Antibody Fv variants against the Arabidopsis protein NERD

A phenylalanine projects from a helix of zinc finger CCCH domain-containing protein 19 (NERD) of Arabidopsis thaliana, offering an aromatic ring for an antibody to gather around. The same site includes a loop rich in arginine and lysine, and a second helix that mixes leucines with polar and charged residues.

The target sequence is: SDETMEWASKELLDLVVHMRRGDRSFLPMLEVQTLLLAYIKRYNLRDPRRKSQVICDSRLQNLFGKSHVGHFEMLNLLDSHFLK

The starting Fv is: VH: QVQLVESGGGVVQPGRSLRLSCTASGFTFNQWNMHWVRQAPGKGLEWVAAISYDGRDKVYADSVKGRFTISRDNSKNILFLQMDSLRLEDTAVYYCARDDWTQSFDYWGQGTLVTFSS VL: DIQMTQSPSSVSASVGDRVTITCRASKVIVSVLAWYQQKPGKAPKLLIYDASSLQSGVPSRFSGSGSGSDFTLTISSLQPEDFATYYCQQTSTMPYTFGGGTKVEHK

Backbone model:
Amino acid sequence: SDETMEWASKELLDLVVHMRRGDRSFLPMLEVQTLLLAYIKRYNLRDPRRKSQVICDSRLQNLFGKSHVGHFEMLNLLDSHFLK
Amino acid sequence: QVQLVESGGGVVQPGRSLRLSCTASGFTFNQWNMHWVRQAPGKGLEWVAAISYDGRDKVYADSVKGRFTISRDNSKNILFLQMDSLRLEDTAVYYCARDDWTQSFDYWGQGTLVTFSS
Amino acid sequence: DIQMTQSPSSVSASVGDRVTITCRASKVIVSVLAWYQQKPGKAPKLLIYDASSLQSGVPSRFSGSGSGSDFTLTISSLQPEDFATYYCQQTSTMPYTFGGGTKVEHK
């Protein structure tokens, strides 16, 4: 399919599809944020040494382009992944 | 031990300004996001503002946006809230609190009271 | 914004009672929810984070449960020091909104 017609970037859709067992239906920003937090908790990505930071796994590194991200930083970066 | 101590509250006139300070000790301040939360006398808790660990990102409640400025000095371990154009509805005890990636406030200061003279 | 509807607004209870407080979010927030205890003249104290995780130093008679939009704080056997006001808070998205509070007071 033509990925430029999707509501989200390839990287964001990869996260959404993974967490929603294949469902790629549109999610508004609030629900994506909740799903991202659930992902971070599920895979224990919270940095015990830097309490404001998450240690990105390969999927989050593809999504955010960084090895570590803060909560505010994730919100800022996430906006550009919505392609409407 | 973690300590957060607010100061700068007092009795003011509407339309005036105050600057609140929160001095932090017992933890690596520059690794924690910080928040201000207020509580009007006899009322519930209201989140006011947040600032990222490095000071780059700031978010405000709609009720204070444009009037309040959150800031931090990581070299001195101080969190600030600059409150301009104060209104009667800003009457409250103001708490500073720290938060981590669990996004919960595990330590709070004792608060500083902002009130208005009649 | 996510509204948090907390109930009841007050409860009269005796030492030894089981007390249950509920909090409902206007949108699904998964398990990103905190519970706080506040005594008069004091700052709030964190009891529960991530909906069900007990904060260090908090007695095990406190427990949290729920997910999605419905959450519960339970005090299994109320102690004299537990008479206080309790608040839930969602921290899924800013503004981080609090429930209206539940005052637990002597019967």

All structures and binding changes described here are computed predictions, and none has been measured. Numbering runs sequentially along each chain. Binder residues are labelled VH or VL, and unlabelled residues belong to the target.

In the starting complex, the phenylalanine, F72, is surrounded by VH N33, VH A50, VH S52, VH D57, VH V59 and VL M94. CDR-H1 and CDR-H3 form backbone hydrogen bonds with the basic loop at K51 and S52, while VL lies along the helix from L30 to K41. Each step mutates the incumbent, the best design so far, and is judged against it.

1. Per the calculation, VH T102I/Q103L with VL D50W appears to compromise binding. In CDR-H3, VH I102 gains packing against R46, while VH L103 stays against L37 and H71 but cannot keep the glutamine's hydrogen bond to H71. In CDR-L2, VL W50 gains a backbone hydrogen bond to K41 but gives up the salt bridge to R46. The added hydrophobic surface may not repay the lost polar contacts, and the starting design remains the incumbent.

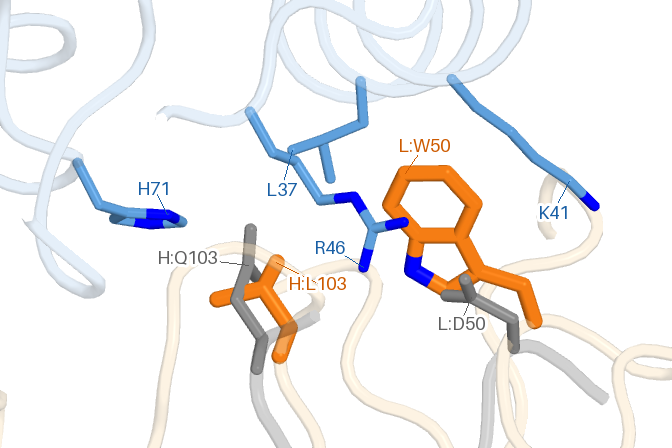
VL D50W and VH Q103L are shown with target L37, K41, R46 and H71, with old side chains in gray, new ones in orange and target residues in blue. Dashes in these pictures mark polar contacts in a single prediction; the text counts only contacts that most of the models share.

2. For the binder carrying VH N33I/Y53D, predicted association is disfavored relative to the incumbent. VH I33 in CDR-H1 reaches target S52 and H71 as well as F72. VH D53 in CDR-H2 pairs with R50 and hydrogen-bonds to target S52, but loses the tyrosine's contacts with Q53. VH W101 also loses its backbone bond to K51, and VH A50 leaves F72. These losses may outweigh the gains, and the mutations are dropped.

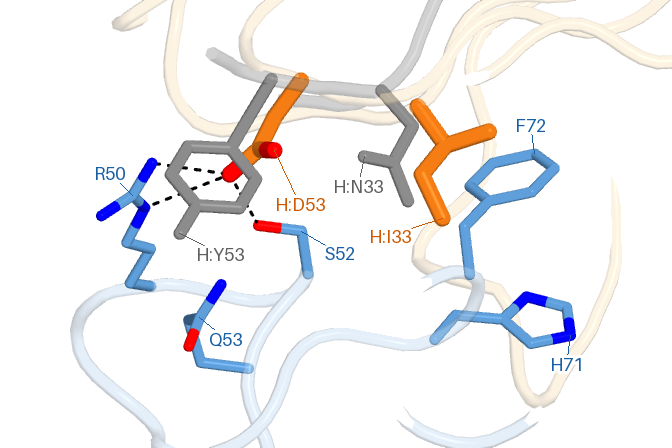
VH Y53D and VH N33I are shown with target R50, S52, Q53, H71 and F72.

3. In silico, the affinity of the variant with VH T102A and VL V28G/V32E improves greatly over the incumbent. The new residues only graze the target: VH A102 at H71 and, in CDR-L1, VL G28 at T34 and VL E32 at L37, where the valine had packed. Elsewhere K51 gains a salt bridge to VH D100 and a backbone bond to VH Q31, although the VL D50 bridge to R46 is lost. Smaller residues may let the loops settle, and glutamate suits a basic surface, but the contributions cannot be separated. All three are carried forward.

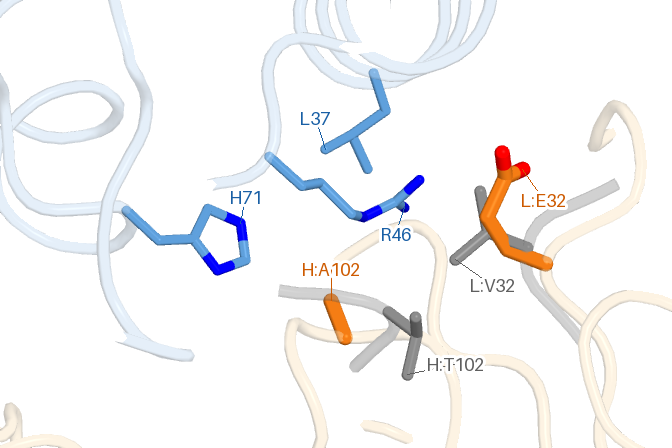
VL V32E and VH T102A are shown with target L37, R46 and H71.

4. If we introduce VH Q31K with VL G28V, the prediction is much looser binding. VH Q31 in CDR-H1 lies against R50 and bonds through its backbone to K51 and target S52. The variant docks differently, with VH K31 against F72 and VL V28 making no lasting contact. Either mutation could cause the shift, and neither is kept.

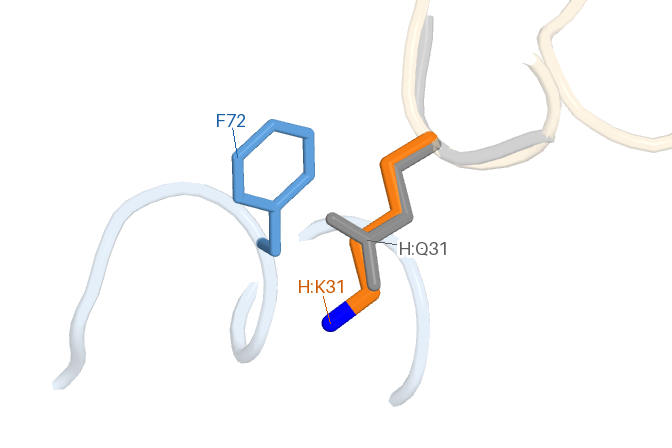
VH Q31K is shown with target F72, with the old binder laid onto the new pose.

5. VH N33H/A102T with VL G28V appears to impair modelled binding severely. The pose again changes: whereas VH N33 rests on target S52 and F72, the histidine meets L30 and L75 and hydrogen-bonds to Q33. VH T102 lies against R46, and VL V28 has no stable partner. Each mutation adds bulk, which the previous arrangement may be unable to accommodate. The incumbent stands.

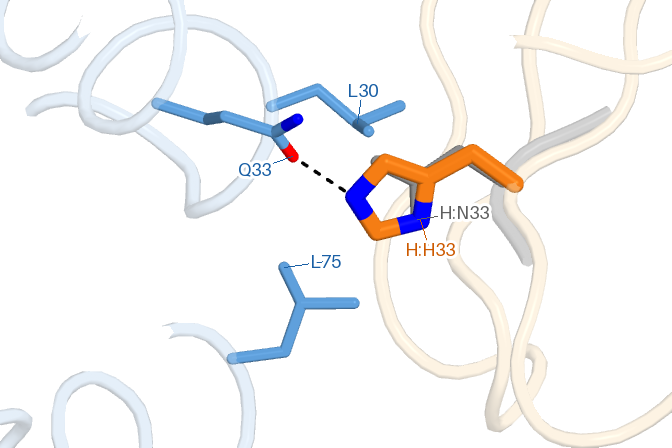
VH N33H is shown with target L30, Q33 and L75, with the old binder superimposed on the new pose.

6. VL G28V/E32R: a much worse binder, by prediction. The incumbent's residues at these CDR-L1 positions only brush T34 and L37, and the variant cannot be placed reliably enough to compare contacts. Arginine could be repelled by K41 and R46, while valine restricts a backbone that glycine leaves flexible. Both explanations are inferences, and the pair is rejected.

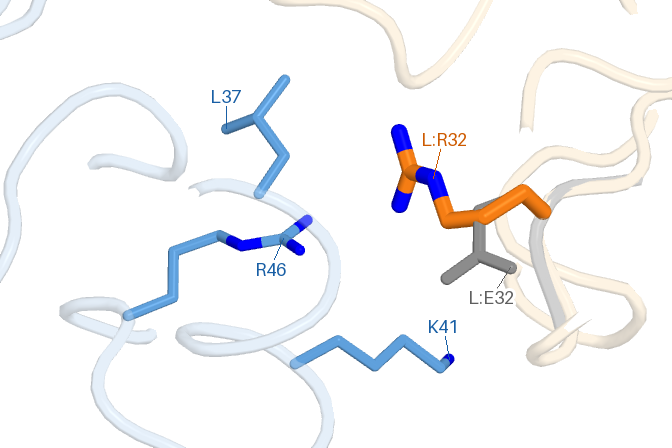
VL E32R is shown with target L37, K41 and R46, with the old binder laid onto the new pose.

7. Per the calculation, VH N33M with VL G28V appears to compromise binding heavily. Methionine replaces the compact polar residue against target S52 and F72, and no dependable pose emerges, so the incumbent is retained. VL G28V has now accompanied four large losses. This suggests that the glycine matters to the shape of CDR-L1, although the valine is always restored alongside other mutations.

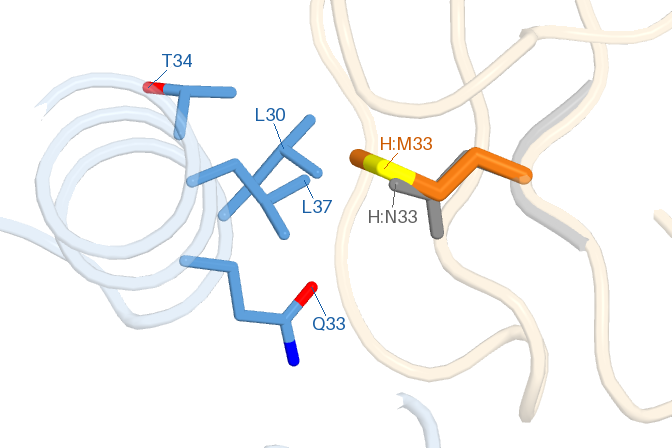
VH N33M is shown with target L30, Q33, T34 and L37, with the old binder superimposed on the new pose.

8. For the binder carrying VH Q103H and VL T93S, predicted association is strongly disfavored relative to the incumbent. In the incumbent, VH Q103 now rests against R46, and VL T93 in CDR-L3 against L30 and Q33. Histidine is less flexible than glutamine, and serine lacks a methyl group that could cover L30. The variant's placement is too uncertain to test either explanation, and it is set aside.

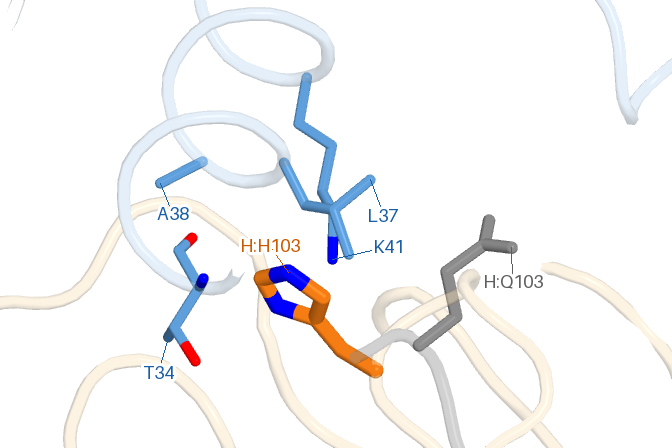
VH Q103H is shown with target T34, L37, A38 and K41, with the old binder laid onto the new pose.

9. In silico, the affinity of the variant with VH Q103R and VL V30I improves over the incumbent. VH R103 preserves the packing against R46 but brings positive charge close to both R46 and K51. In CDR-L1, VL I30 only skims A38, much as the valine skimmed T34 and A38. These contacts do not explain the gain. Both mutations enter the incumbent.

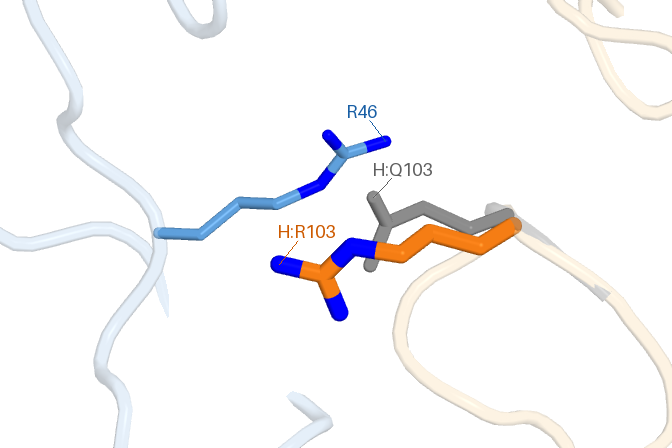
VH Q103R is shown with target R46.

10. If we introduce VH A102L, we can expect much looser binding. The alanine makes only glancing contact with R46 and H71, whereas leucine presses against K41 and R46. Around it, VH D100 switches its salt bridge from K51 to R46, VH Q31 loses its backbone bond to K51, and VH N33 leaves target S52. New hydrogen bonds form, but the contacts gained in step 3 are undone. This single mutation suggests that bulk here disturbs the hold on the basic loop, consistent with the poorer designs bearing threonine or isoleucine. Alanine stays.

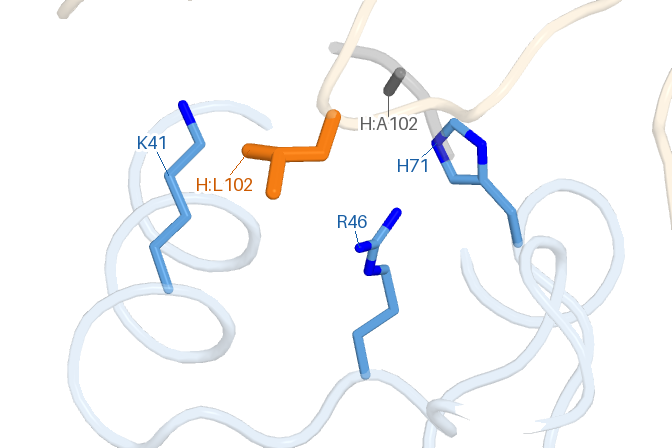
VH A102L is shown with target K41, R46 and H71.

11. VH W32D/S52Y appears to impair modelled binding severely. In the incumbent, VH W32 in CDR-H1 lies against K51, and VH S52 in CDR-H2 against F72. The variant has no trustworthy pose. Aspartate complements the lysine's charge but offers little surface to its aliphatic stem, and tyrosine may crowd F72. Neither mutation is retained.

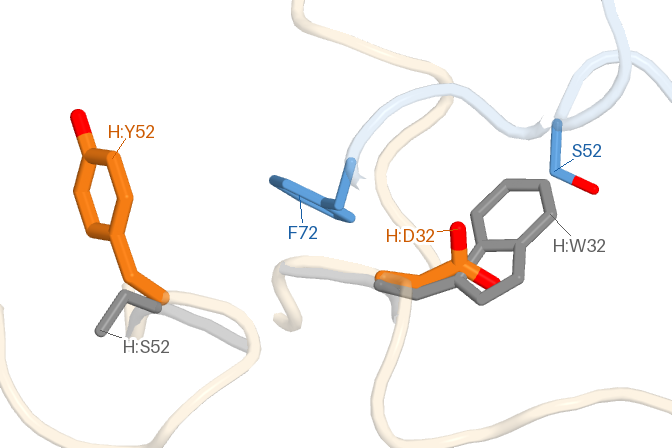
VH W32D/S52Y is shown with target S52 and F72, with the old binder superimposed on the new pose.

12. VH W32L/R103W: a much worse binder, as computed. The mutations remove the aromatic ring beside K51 and put a rigid indole in place of the flexible arginine beside R46. The new contacts cannot be established with confidence, so either change may be responsible. The incumbent is unchanged.

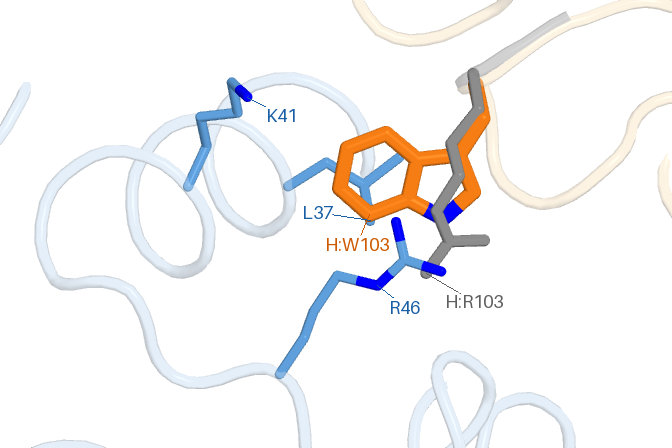
VH R103W is shown with target L37, K41 and R46, with the old binder laid onto the new pose.

13. Per the calculation, VH W32Y with VL S92N appears to boost binding. VH Y32 keeps an aromatic ring against K51, which aspartate and leucine could not. In CDR-L3, VL N92 retains the serine's hydrogen bond to T34 and adds packing there. Nearby, VL K27 pairs with E31, VL E32 pairs with R46 and VL I30 meets L37, although VL T93 leaves Q33. A closer fit of VL along the helix may underlie the gain, but the credit belongs to the pair, and both are carried forward.

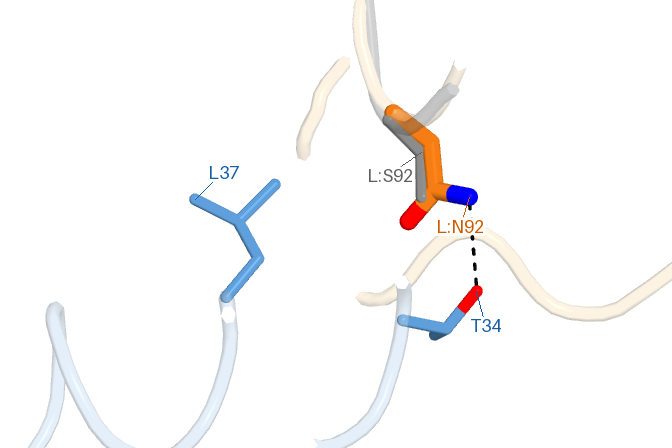
VL S92N is shown with target T34 and L37.

14. For the binder carrying VL I30K, predicted association is strongly disfavored relative to the incumbent. The isoleucine now sits against T34, L37 and A38, and with lysine no reliable pose is found. This largely nonpolar patch, which accepts valine or isoleucine, probably resists a charged group, especially a positive one a helical turn from K41. Isoleucine is kept.

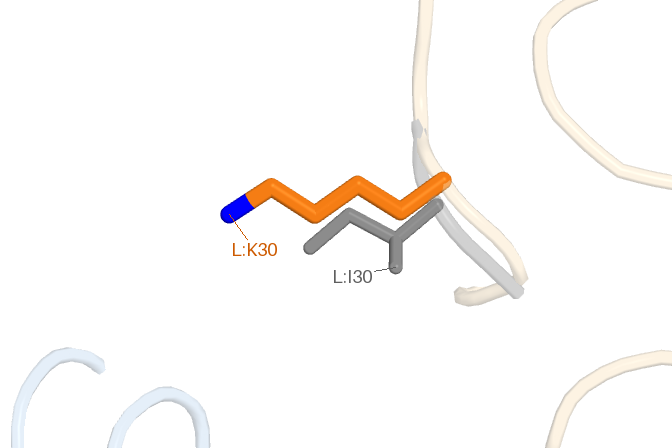
VL I30K is shown with the old binder laid onto the new pose, where no target residue is close enough to be drawn.

15. In silico, the affinity of the VH S52V/W101T variant declines sharply relative to the incumbent. VH W101 in CDR-H3 nestles among I40, R46, V54, H71 and the target segment from K51 to Q53, with hydrogen bonds to R46, K51 and Q53. Threonine is unlikely to fill that space. However, the variant's pose is uncertain, and VH V52 could also disturb the fit around F72. Both mutations are rejected.

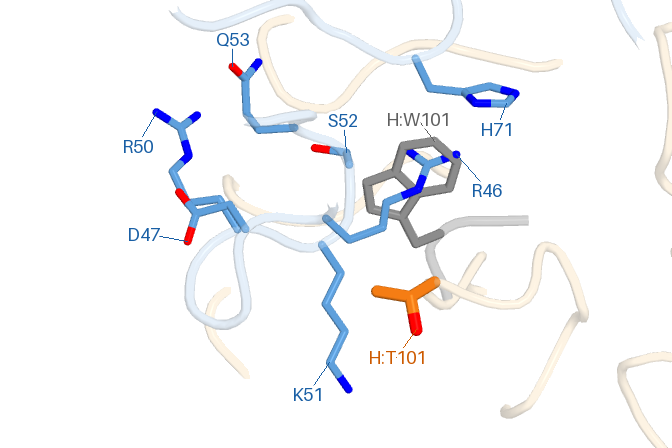
VH W101T is shown with target R46, D47, R50, K51, S52, Q53 and H71.

The best design overall is the incumbent from step 13, which carries VH W32Y/T102A/Q103R and VL V28G/V30I/V32E/S92N. It is predicted to bind far better than the starting Fv, and its interface is modelled with confidence.

Its sequence is: VH: QVQLVESGGGVVQPGRSLRLSCTASGFTFNQYNMHWVRQAPGKGLEWVAAISYDGRDKVYADSVKGRFTISRDNSKNILFLQMDSLRLEDTAVYYCARDDWARSFDYWGQGTLVTFSS VL: DIQMTQSPSSVSASVGDRVTITCRASKGIISELAWYQQKPGKAPKLLIYDASSLQSGVPSRFSGSGSGSDFTLTISSLQPEDFATYYCQQTNTMPYTFGGGTKVEHK

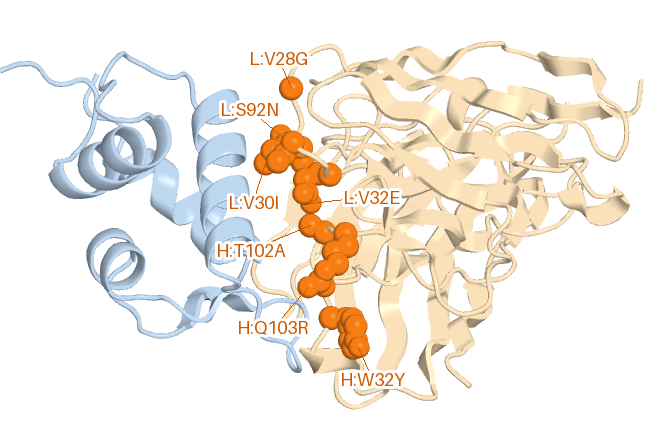
The final complex is shown with the target in pale blue, the binder in pale orange and the side chains that differ from the start as orange spheres.

At the basic loop, the predictions favor backbone pairing through VH Q31 and VH W101, with the tryptophan's ring packed extensively against the target. K51 is best served by an aromatic residue at VH 32 and the carboxylate of VH D100. VH 102 should stay small, and the best design has a long, flexible arginine at VH 103 despite the neighboring positive charge. Around F72, the preferred designs keep compact residues at VH 33, VH 50 and VH 52, with VH Y53 bonding to Q53 nearby.

Along the helix, the predictions favor glycine at VL 28, a branched hydrophobic residue at VL 30, glutamate at VL 32 to pair with K41 and R46, and a hydrogen-bonding residue at VL 92 for T34. The clearest things to avoid, each isolated by a single mutation, are bulk at VH 102 and positive charge at VL 30. The other preferences rest on combined mutations or modelled contacts and are less certain.